# Designing a nanobody against sporulation protein YqfC

The target was sporulation protein YqfC from Eubacteriales, possibly a single domain of it.

Target sequence: MSSKKKPLYYKMTQAMEIPDDLTLGAVLVSLTGQEEAFIENYRGIIEYTDSRLMLATKTCKLEILGKHLVIMYYTSDELKVRGHIEQINYL

Starting nanobody, numbered sequentially along the chain: QLQLVESGGGLVQAGGSLRLSCTASGSGYDMGWFRQGPGKEREFVAYILARDGETYYADSVKGRFTISRDNAKNTLYLQMNSLKSEDTAVYYCAALEVRGGNPPTVWGKGTRVTVSS

Co-folded model of the target and the binder:
């Protein structure tokens, strides 16, 4: 119930406690409900459709499955996608 | 405008090997291979990043397929070993713009691979 402020703060605190070799280039995923994902430190976009977004990361492929997925903007290492998010898979 | 031309498809026996090529009209792109088998949705096969050459594979092809690139020739390769009948598909070369703005995927026309038993 009271966790809306905690996800970002908790992730920052967890990143500070993660060993340096794991935090170098680790992908960060910030969710707003099921409607939006903000991804940091991705390395490339492998696949993008209205139902699947697959991103290259340093350690894995990150897959976001859903409906009506739209990339709102992206840079070389930051990306925001909106839609109805159903699953997030680390592959 | 970026253009992608695949070649190297054909008929091969199960257990055999085949190398696909994709010549790009420009450089600096993340590139990869996708495939679409009969009656199936198009699926990811392999991908290589422009920035450092890091590679990614679908689980179904790991250890059998190798993606590589010759930057001097702007040519992407897919070495396919230990081919199975389920590898039968049209293989597509794809490239994605790595910079901001609209992230359009550019597709080649495809090259057919048929693996016979």
């Amino acid at each position: 119930m009271s966790s809306k402020k905690k996800p970002l703060y908790y992730k920052m605190t967890q990143a500070m406690e993660i060993p340096d070799d794991l935090t170098l280039g680790a992908v960060l995923v910030s969710l707003t409900g099921q409607e939006e994902a903000f991804i940091e430190n991705y390395r490339g976009i492998i696949e993008y459709t209205d139902s699947r977004l697959m991103l290259a990361t340093k350690t894995c492929k990150l897959e976001i499955l859903g409906k009506h997925l739209v990339i709102m903007y992206y840079t070389s290492d930051e990306l925001k996608v909106r839609g109805h998010i159903e699953q997030i898979n680390y592959l | 405008q970026l253009q992608l031309v695949e070649s190297g498809g054909g008929l091969v026996q199960a257990g055999g090997s085949l190398r696909l090529s994709c010549t790009a009209s420009g450089s600096g792109y993340d590139m990869g291979w996708f495939r679409q088998g009969p009656g199936k949705e198009r699926e990811f096969v392999a991908y290589i990043l422009a920035r450092d050459g890091e590679t990614y594979y679908a689980d179904s092809v790991k250890g059998r397929f190798t993606i590589s690139r010759d930057n001097a020739k702007n040519t992407l390769y897919l070495q396919m070993n230990s081919l199975k009948s389920e590898d039968t598909a049209v293989y597509y070369c794809a490239a994605l713009e790595v910079r901001g703005g609209n992230p359009p995927t550019v597709w080649g026309k495809g090259t057919r691979v048929t693996v016979s038993s």

Every structure and every effect on binding described here was computed, not measured.

## CDR3, CDR2 and the neighbouring framework

Round 1 tried Val98→Pro in the binder's CDR3 loop, where the valine had no consistent contact with the target. The variant ranked lower, so the starting sequence remained the working design. It could not be placed reliably on the target. Proline restricts the backbone and removes its amide hydrogen, which may have disturbed the neighbouring binder residues Glu97 and Arg99, both hydrogen-bonded through their backbones to target Tyr74.

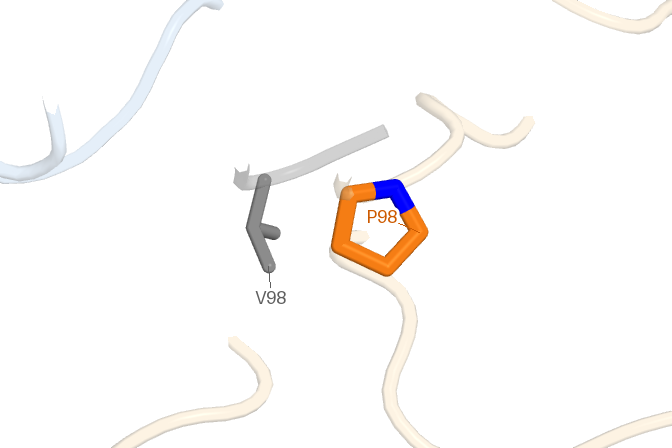
Val98→Pro, with the old side chain gray and the new one orange; target residues, blue in the close-ups, are too distant to appear here. Here and below, any dashes link polar atoms that lie close in one sampled model; the text counts only contacts that most of the models share.

Round 2 combined Asp52→Ala + Arg99→Tyr. Binder Asp52, in CDR2, formed a salt bridge with target Arg43, while Arg99 made its backbone hydrogen bond to target Tyr74. The pair came out far behind in the prediction, with no trustworthy binding geometry. Alanine cannot keep the salt bridge, which is a plausible cause, though the tyrosine may have contributed.

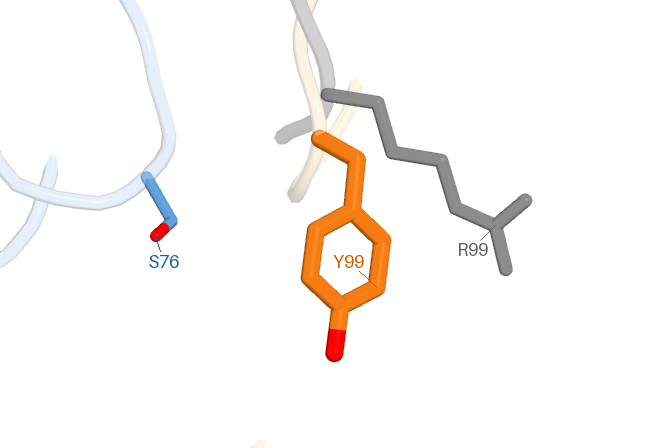
Arg99→Tyr, shown with target Ser76.

In round 3, Tyr47→Arg + Tyr56→His changed the aromatics flanking CDR2. Binder Tyr47 lay against target Ile45 and Ile46 and hydrogen-bonded to the Ile45 backbone. Binder Tyr56 rested on target Ala56 and Lys61 and hydrogen-bonded to the backbone of target Thr57. The modelled interface deteriorated sharply, leaving no dependable pose. Tyrosine can cover nonpolar surface while its hydroxyl reaches a backbone group, and a charged arginine or smaller histidine probably does that job poorly. Their separate effects were not resolved.

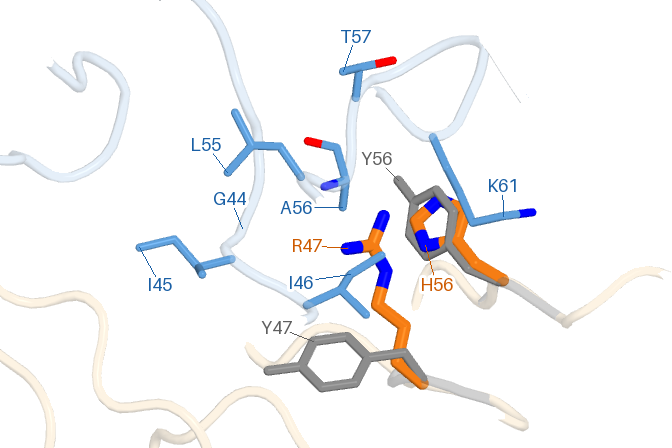
Tyr47→Arg + Tyr56→His among target residues including Ile45, Ile46, Ala56, Thr57 and Lys61.

Round 4 made Glu97→Ile, at a CDR3 residue whose backbone hydrogen-bonded to target Tyr74. This was expected to be a much weaker binder, and its placement was uncertain. Isoleucine can offer the same backbone bond, so the contact does not explain the result. A β-branched side chain may have changed the loop's preferred shape.

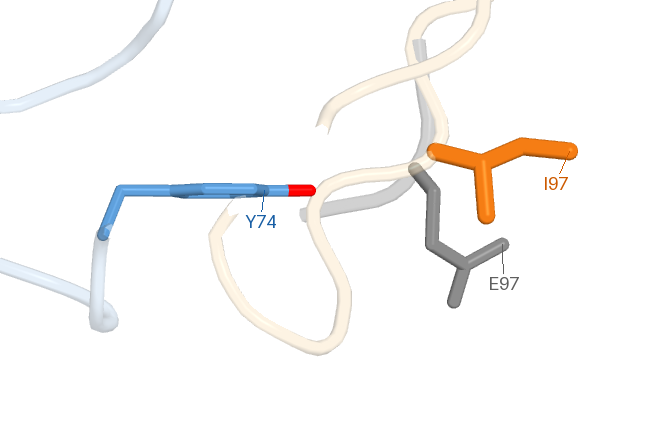
Glu97→Ile beside target Tyr74.

Round 5 tested Asp52→Tyr alone, replacing the binder's salt-bridge partner for target Arg43. It ranked far lower, and no convincing complex emerged. An aromatic ring can stack against arginine, but here that apparently could not substitute for a compact, negatively charged group. The same reading fits the alanine in round 2.

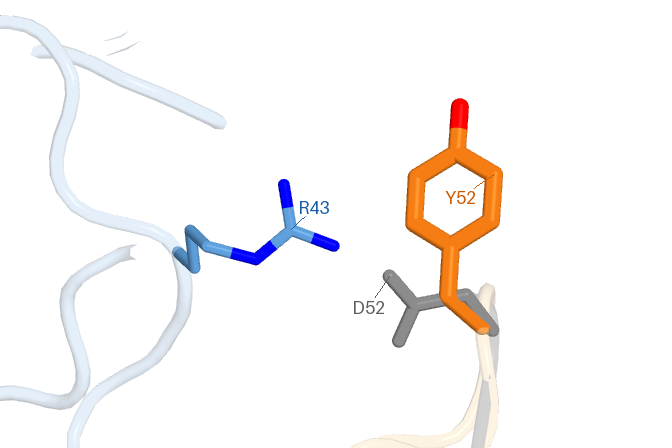
Asp52→Tyr next to target Arg43.

Round 6 moved one position along with Arg51→Val. Binder Arg51 sat near the like charge of target Arg43 and hydrogen-bonded to the backbone of target Ser76. The mutation was expected to hurt badly, and the new contacts could not be assigned. Any relief from repulsion seems to have been outweighed by losing arginine's long, hydrogen-bonding side chain.

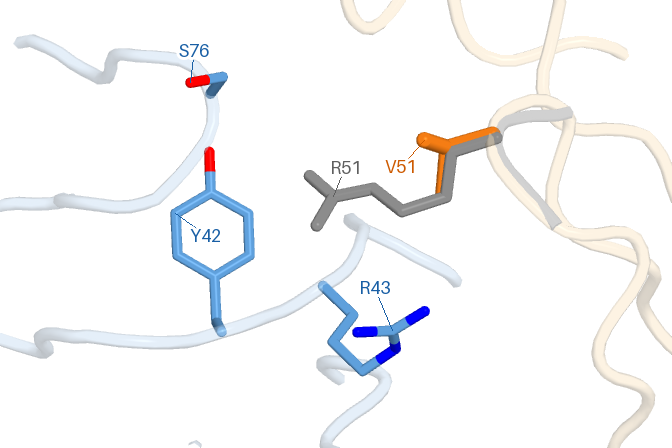
Arg51→Val with target Tyr42, Arg43 and Ser76.

Round 7 paired Gly101→Lys + Asn102→Phe in CDR3. Gly101 only grazed target Tyr74, and Asn102 had no regular partner on the target. The prediction put this variant far behind and did not settle on a binding mode. Glycine permits turns that other residues resist, so strain or added bulk may have distorted the loop, but neither mutation was isolated.

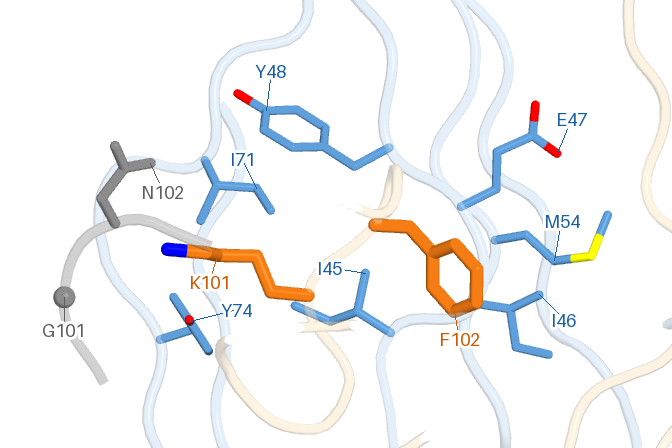
Gly101→Lys + Asn102→Phe with target residues including Ile45, Tyr48, Ile71 and Tyr74.

In round 8, Gly100→Ile replaced the adjacent binder glycine, which also just brushed target Tyr74. The variant was expected to be a weaker binder. Its position on the target was unclear, and so slight an original contact explains little. The loop may have accommodated isoleucine poorly.

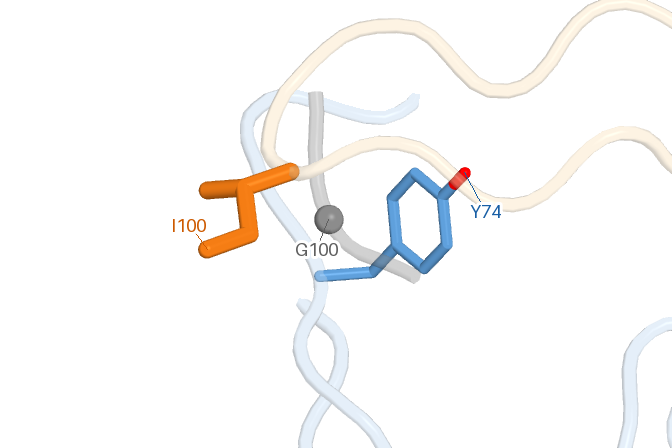
Gly100→Ile near target Tyr74.

## The CDR2 side, from target Arg43 to Lys61

Round 9 made Tyr56→Leu, at the binder residue that lay on target Ala56 and Lys61 and bonded to the backbone of target Thr57. The modelled interface deteriorated greatly, with no reliable arrangement to inspect. Leucine is hydrophobic but has neither a flat ring nor a hydroxyl, suggesting that nonpolar bulk alone was insufficient here.

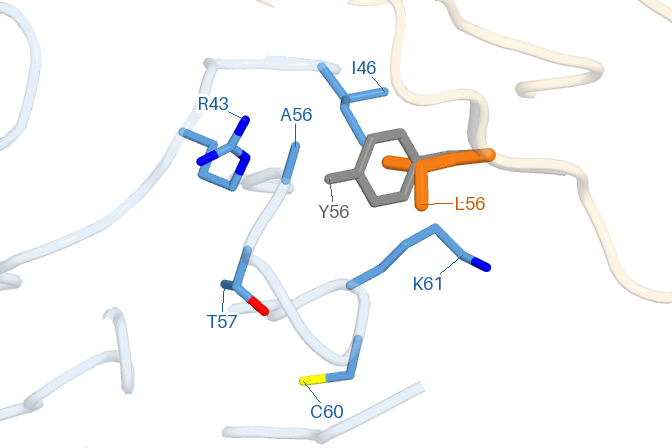
Tyr56→Leu with target residues including Ile46, Ala56, Thr57 and Lys61.

Round 10 reversed a charge with Arg51→Glu, where the binder arginine had approached target Arg43 and bonded to the backbone of target Ser76. It came out far behind in the prediction, and no credible pose was found. Simple electrostatics would have favored glutamate. Since valine also ranked far lower, arginine probably supplied reach, hydrogen-bond donors or support for the loop that mattered more than the nearby like charge.

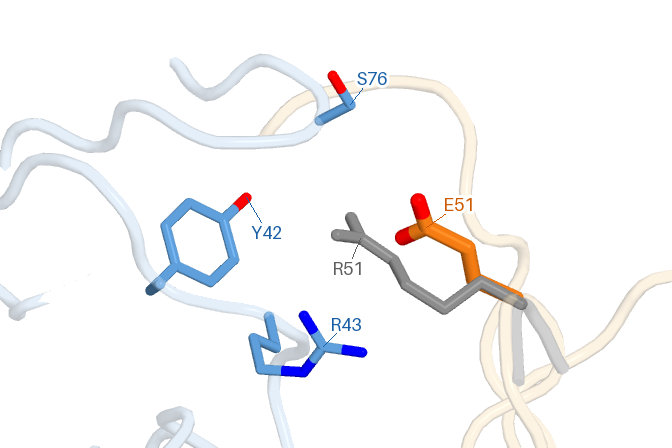
Arg51→Glu with target Tyr42, Arg43 and Ser76.

Round 11 shortened a CDR2 side chain with Glu54→Asp. The glutamate had no persistent target contact. The modelled interface improved, and this variant became the working design. Binder Asp54 formed a salt bridge with target Arg43, joining Asp52, and over in CDR3, Asn102 gained a hydrogen bond to target Tyr48. With the charge unchanged, the likely benefit was geometric: the shorter, less flexible side chain may have held its carboxylate where the arginine could meet it.

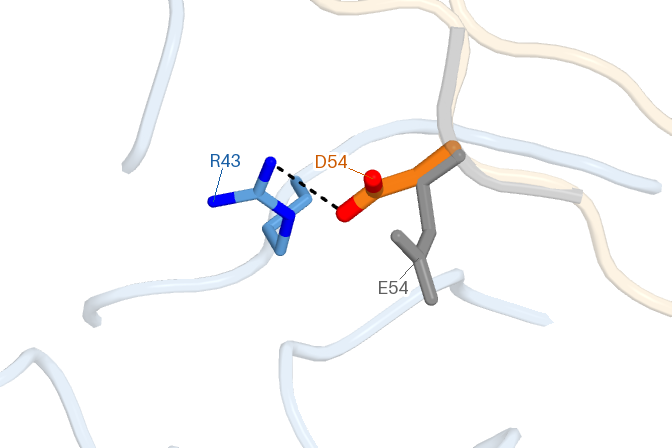
Glu54→Asp beside target Arg43.

## CDR3 and the surface around target Tyr48 and Tyr74

Round 12 added Thr105→Gln to the Asp54 design, at a binder position with no lasting target contact. The ranking was essentially unchanged, and the mutation was not kept. The longer glutamine reached the backbone of target Ile46 and hydrogen-bonded to it. Such a bond may do little more than repay the cost of displacing water and ordering a flexible side chain.

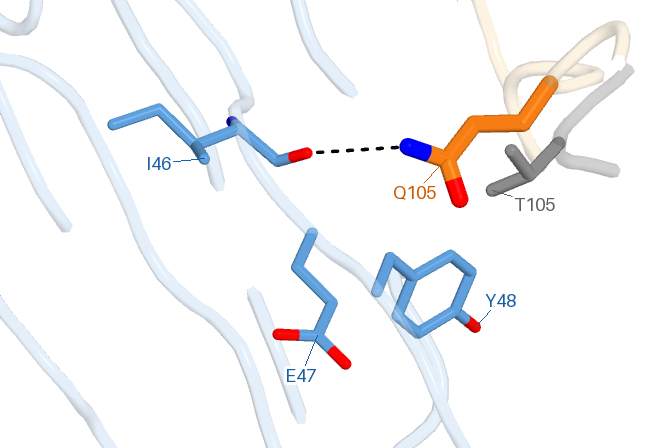
Thr105→Gln alongside target Ile46, Glu47 and Tyr48.

Round 13 tried Gly100→Arg + Thr105→Gln. The glycine lightly touched target Tyr74, while the threonine had no regular target partner. Together they were expected to hurt severely, and the binder could not be positioned with confidence. Because the glutamine alone had been neutral, the arginine was the likelier cause.

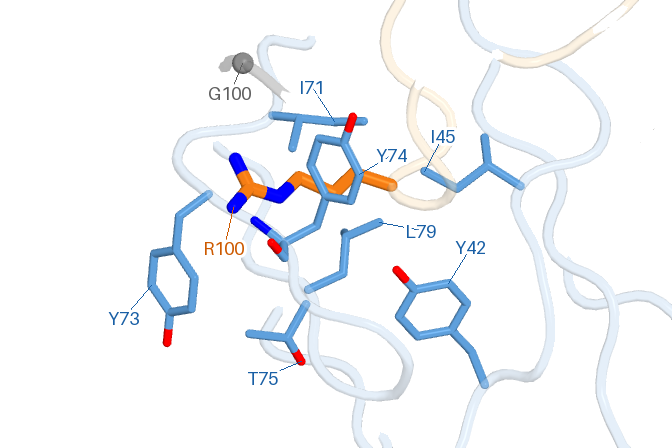
Gly100→Arg with target residues including Tyr42, Ile45, Ile71 and Tyr74.

Round 14 made Gly100→Arg by itself, again replacing that glancing contact with target Tyr74. It ranked far lower and gave no dependable complex, so arginine alone was enough to produce a large drop. Its charge or its effect on the loop's shape may have been responsible, but the contacts do not distinguish these.

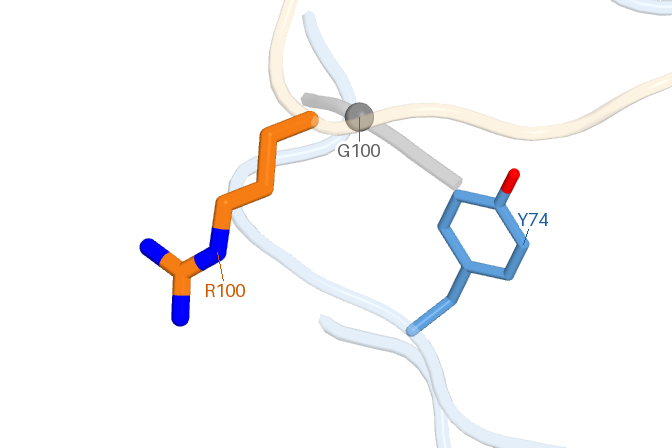
Gly100→Arg near target Tyr74.

Round 15 spanned both loops with Asp52→Ser + Gly101→Tyr. In the working design, Asp52 paired with target Arg43, and the Gly101 backbone hydrogen-bonded to target Tyr48. A much weaker binder was predicted, with no clear binding orientation. Either mutation could account for it, since one removed a salt bridge and the other a flexible glycine. Having binder Asp54 in place did not rescue the pair.

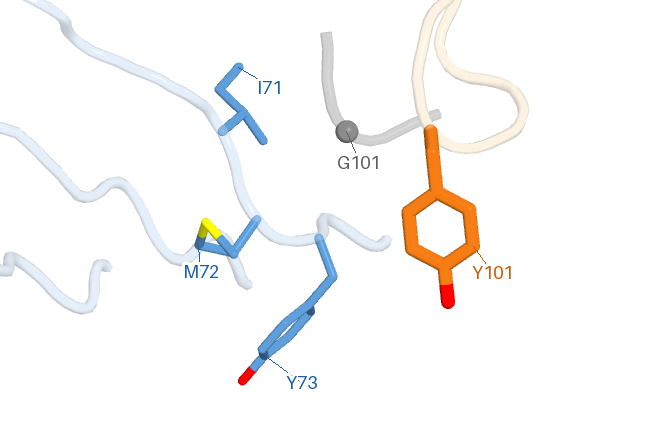
Gly101→Tyr with target Ile71, Met72 and Tyr73.

Round 16 combined Gly100→Tyr + Asn102→Asp. Gly100 skimmed target Tyr74, and Asn102 hydrogen-bonded to target Tyr48. The variant came out about level in the prediction and was not carried forward. Binder Tyr100 found no stable target contact, while Asp102 lost the hydrogen bond and only brushed target Tyr74. Position 100 could therefore accept a large residue, at least in this pairing, which argues against a strict need for glycine.

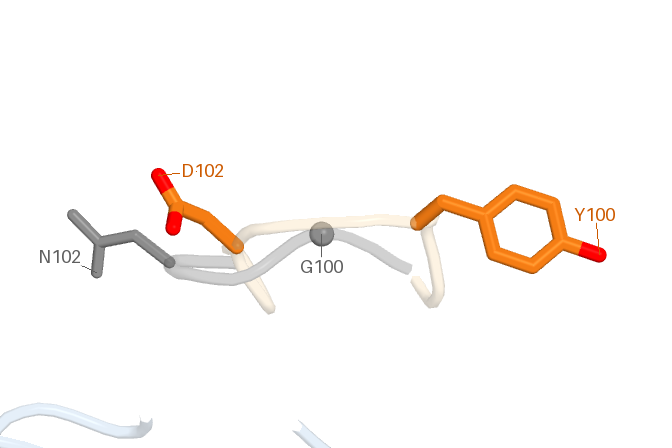
Gly100→Tyr + Asn102→Asp, with no target residue near enough to draw.

In round 17, the mutations were Gly100→Met + Pro103→Ile. The glycine had only its faint contact with target Tyr74, whereas the proline nestled against target Tyr48, Ile71 and Tyr74. They were expected neither to help nor to hurt, and the working design stood. Met100 made no consistent target contact, and Ile103 kept the packing on target Ile71 and Tyr74 but not Tyr48. The hydrogen bonds from binder Arg99 to target Tyr74 and from binder Asn102 to target Tyr48 also disappeared. Another nonpolar side chain apparently could stand in for the proline, and those bonds seemed dispensable.

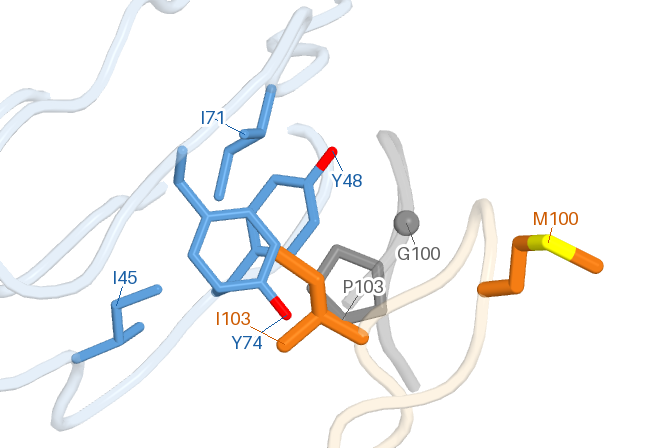
Gly100→Met + Pro103→Ile with target Ile45, Tyr48, Ile71 and Tyr74.

Round 18 tested Asn102→Leu, replacing the binder residue hydrogen-bonded to target Tyr48. The modelled interface deteriorated. Leu102 settled against target Ile71 instead, and binder Arg99 lost its backbone bond to target Tyr74. Those same bonds had gone without penalty in round 17, so their loss is an incomplete explanation. Leucine may have drawn the loop into a less favorable position.

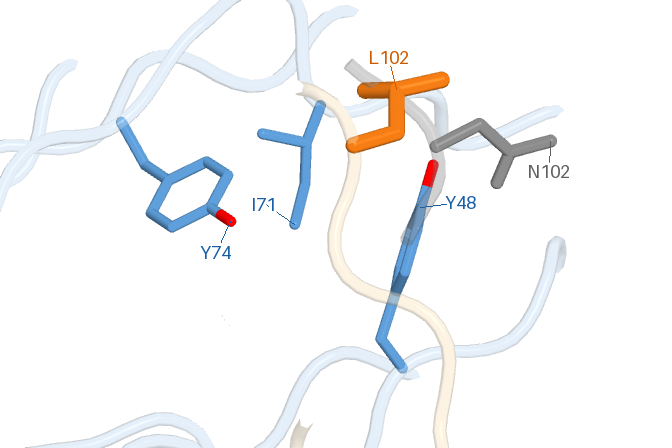
Asn102→Leu with target Tyr48, Ile71 and Tyr74.

Round 19 paired Pro104→Tyr + Thr105→Gln, at binder positions that both lacked a regular target contact. The variant came out far ahead in the prediction and became the working design. Gln105 hydrogen-bonded to the backbones of target Ile46 and Tyr48 and lay against target Glu47, while Tyr104 had no steady partner on the target. Binder Pro103 gained packing on target Ile45 and left target Ile71, and the hydrogen bonds from binder Arg99 and Asn102 were lost.

Glutamine alone had been neutral, so the change at position 104 mattered even without a contact of its own. Replacing the rigid proline may have let the loop seat Gln105 more fully along the target strand. Pro104→Tyr was never tried alone, so whether it needed the glutamine remains unknown.

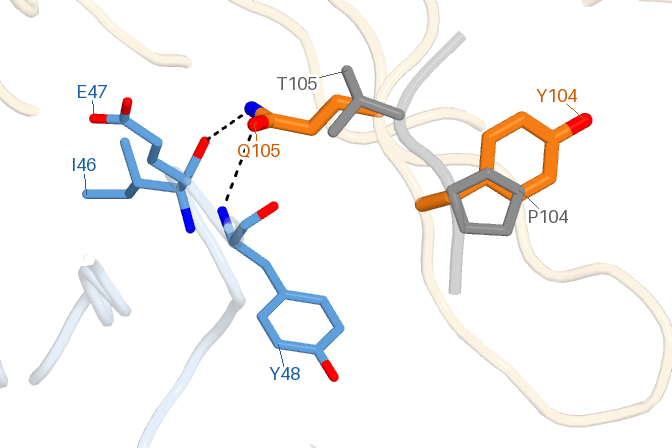
Pro104→Tyr + Thr105→Gln alongside target Ile46, Glu47 and Tyr48.

## The interface as a whole

The best design overall carried Glu54→Asp + Pro104→Tyr + Thr105→Gln. It ranked far higher than the starting nanobody, although its interface was predicted with only moderate confidence.

Final sequence: QLQLVESGGGLVQAGGSLRLSCTASGSGYDMGWFRQGPGKEREFVAYILARDGDTYYADSVKGRFTISRDNAKNTLYLQMNSLKSEDTAVYYCAALEVRGGNPYQVWGKGTRVTVSS

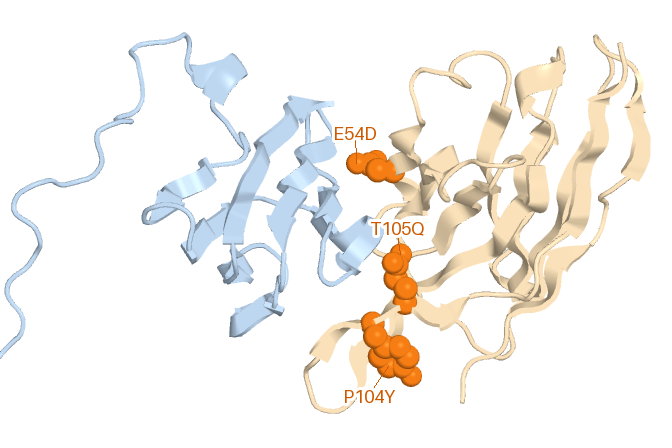
The final complex, with the target pale blue, the binder pale orange and the side chains that differ from the start as orange spheres.

For this target, the predictions favor aromatic and nonpolar side chains over the strand carrying Ile45 and Ile46, supplied here by binder Phe34, Phe44, Tyr47, Tyr56 and Leu96. The evidence was most direct for Tyr56, which combined ring packing with a bond to the target backbone. The phenylalanines and Leu96 were never mutated, so their roles rest on modelled contacts alone.

Around target Arg43, they favor short acidic side chains, with aspartate at binder positions 52 and 54. They also favor keeping binder Arg51 despite its like charge. The reason is uncertain, since its bond to target Ser76 was not among the final contacts.

In CDR3, they favor a nonpolar residue at position 103 against target Tyr74 and its surroundings, and Tyr104 together with a Gln105 that reaches the target backbone. Binder Val98, which finally rested on target Tyr74, and Glu97 were both preferred to the replacements tried.

The predictions argue against removing the binder's Asp52 charge or Tyr56 ring, and against proline at 98, isoleucine or arginine at 100, and leucine at 102. Replacing binder Tyr47 or Gly101 also looks risky, although both were changed only alongside other mutations.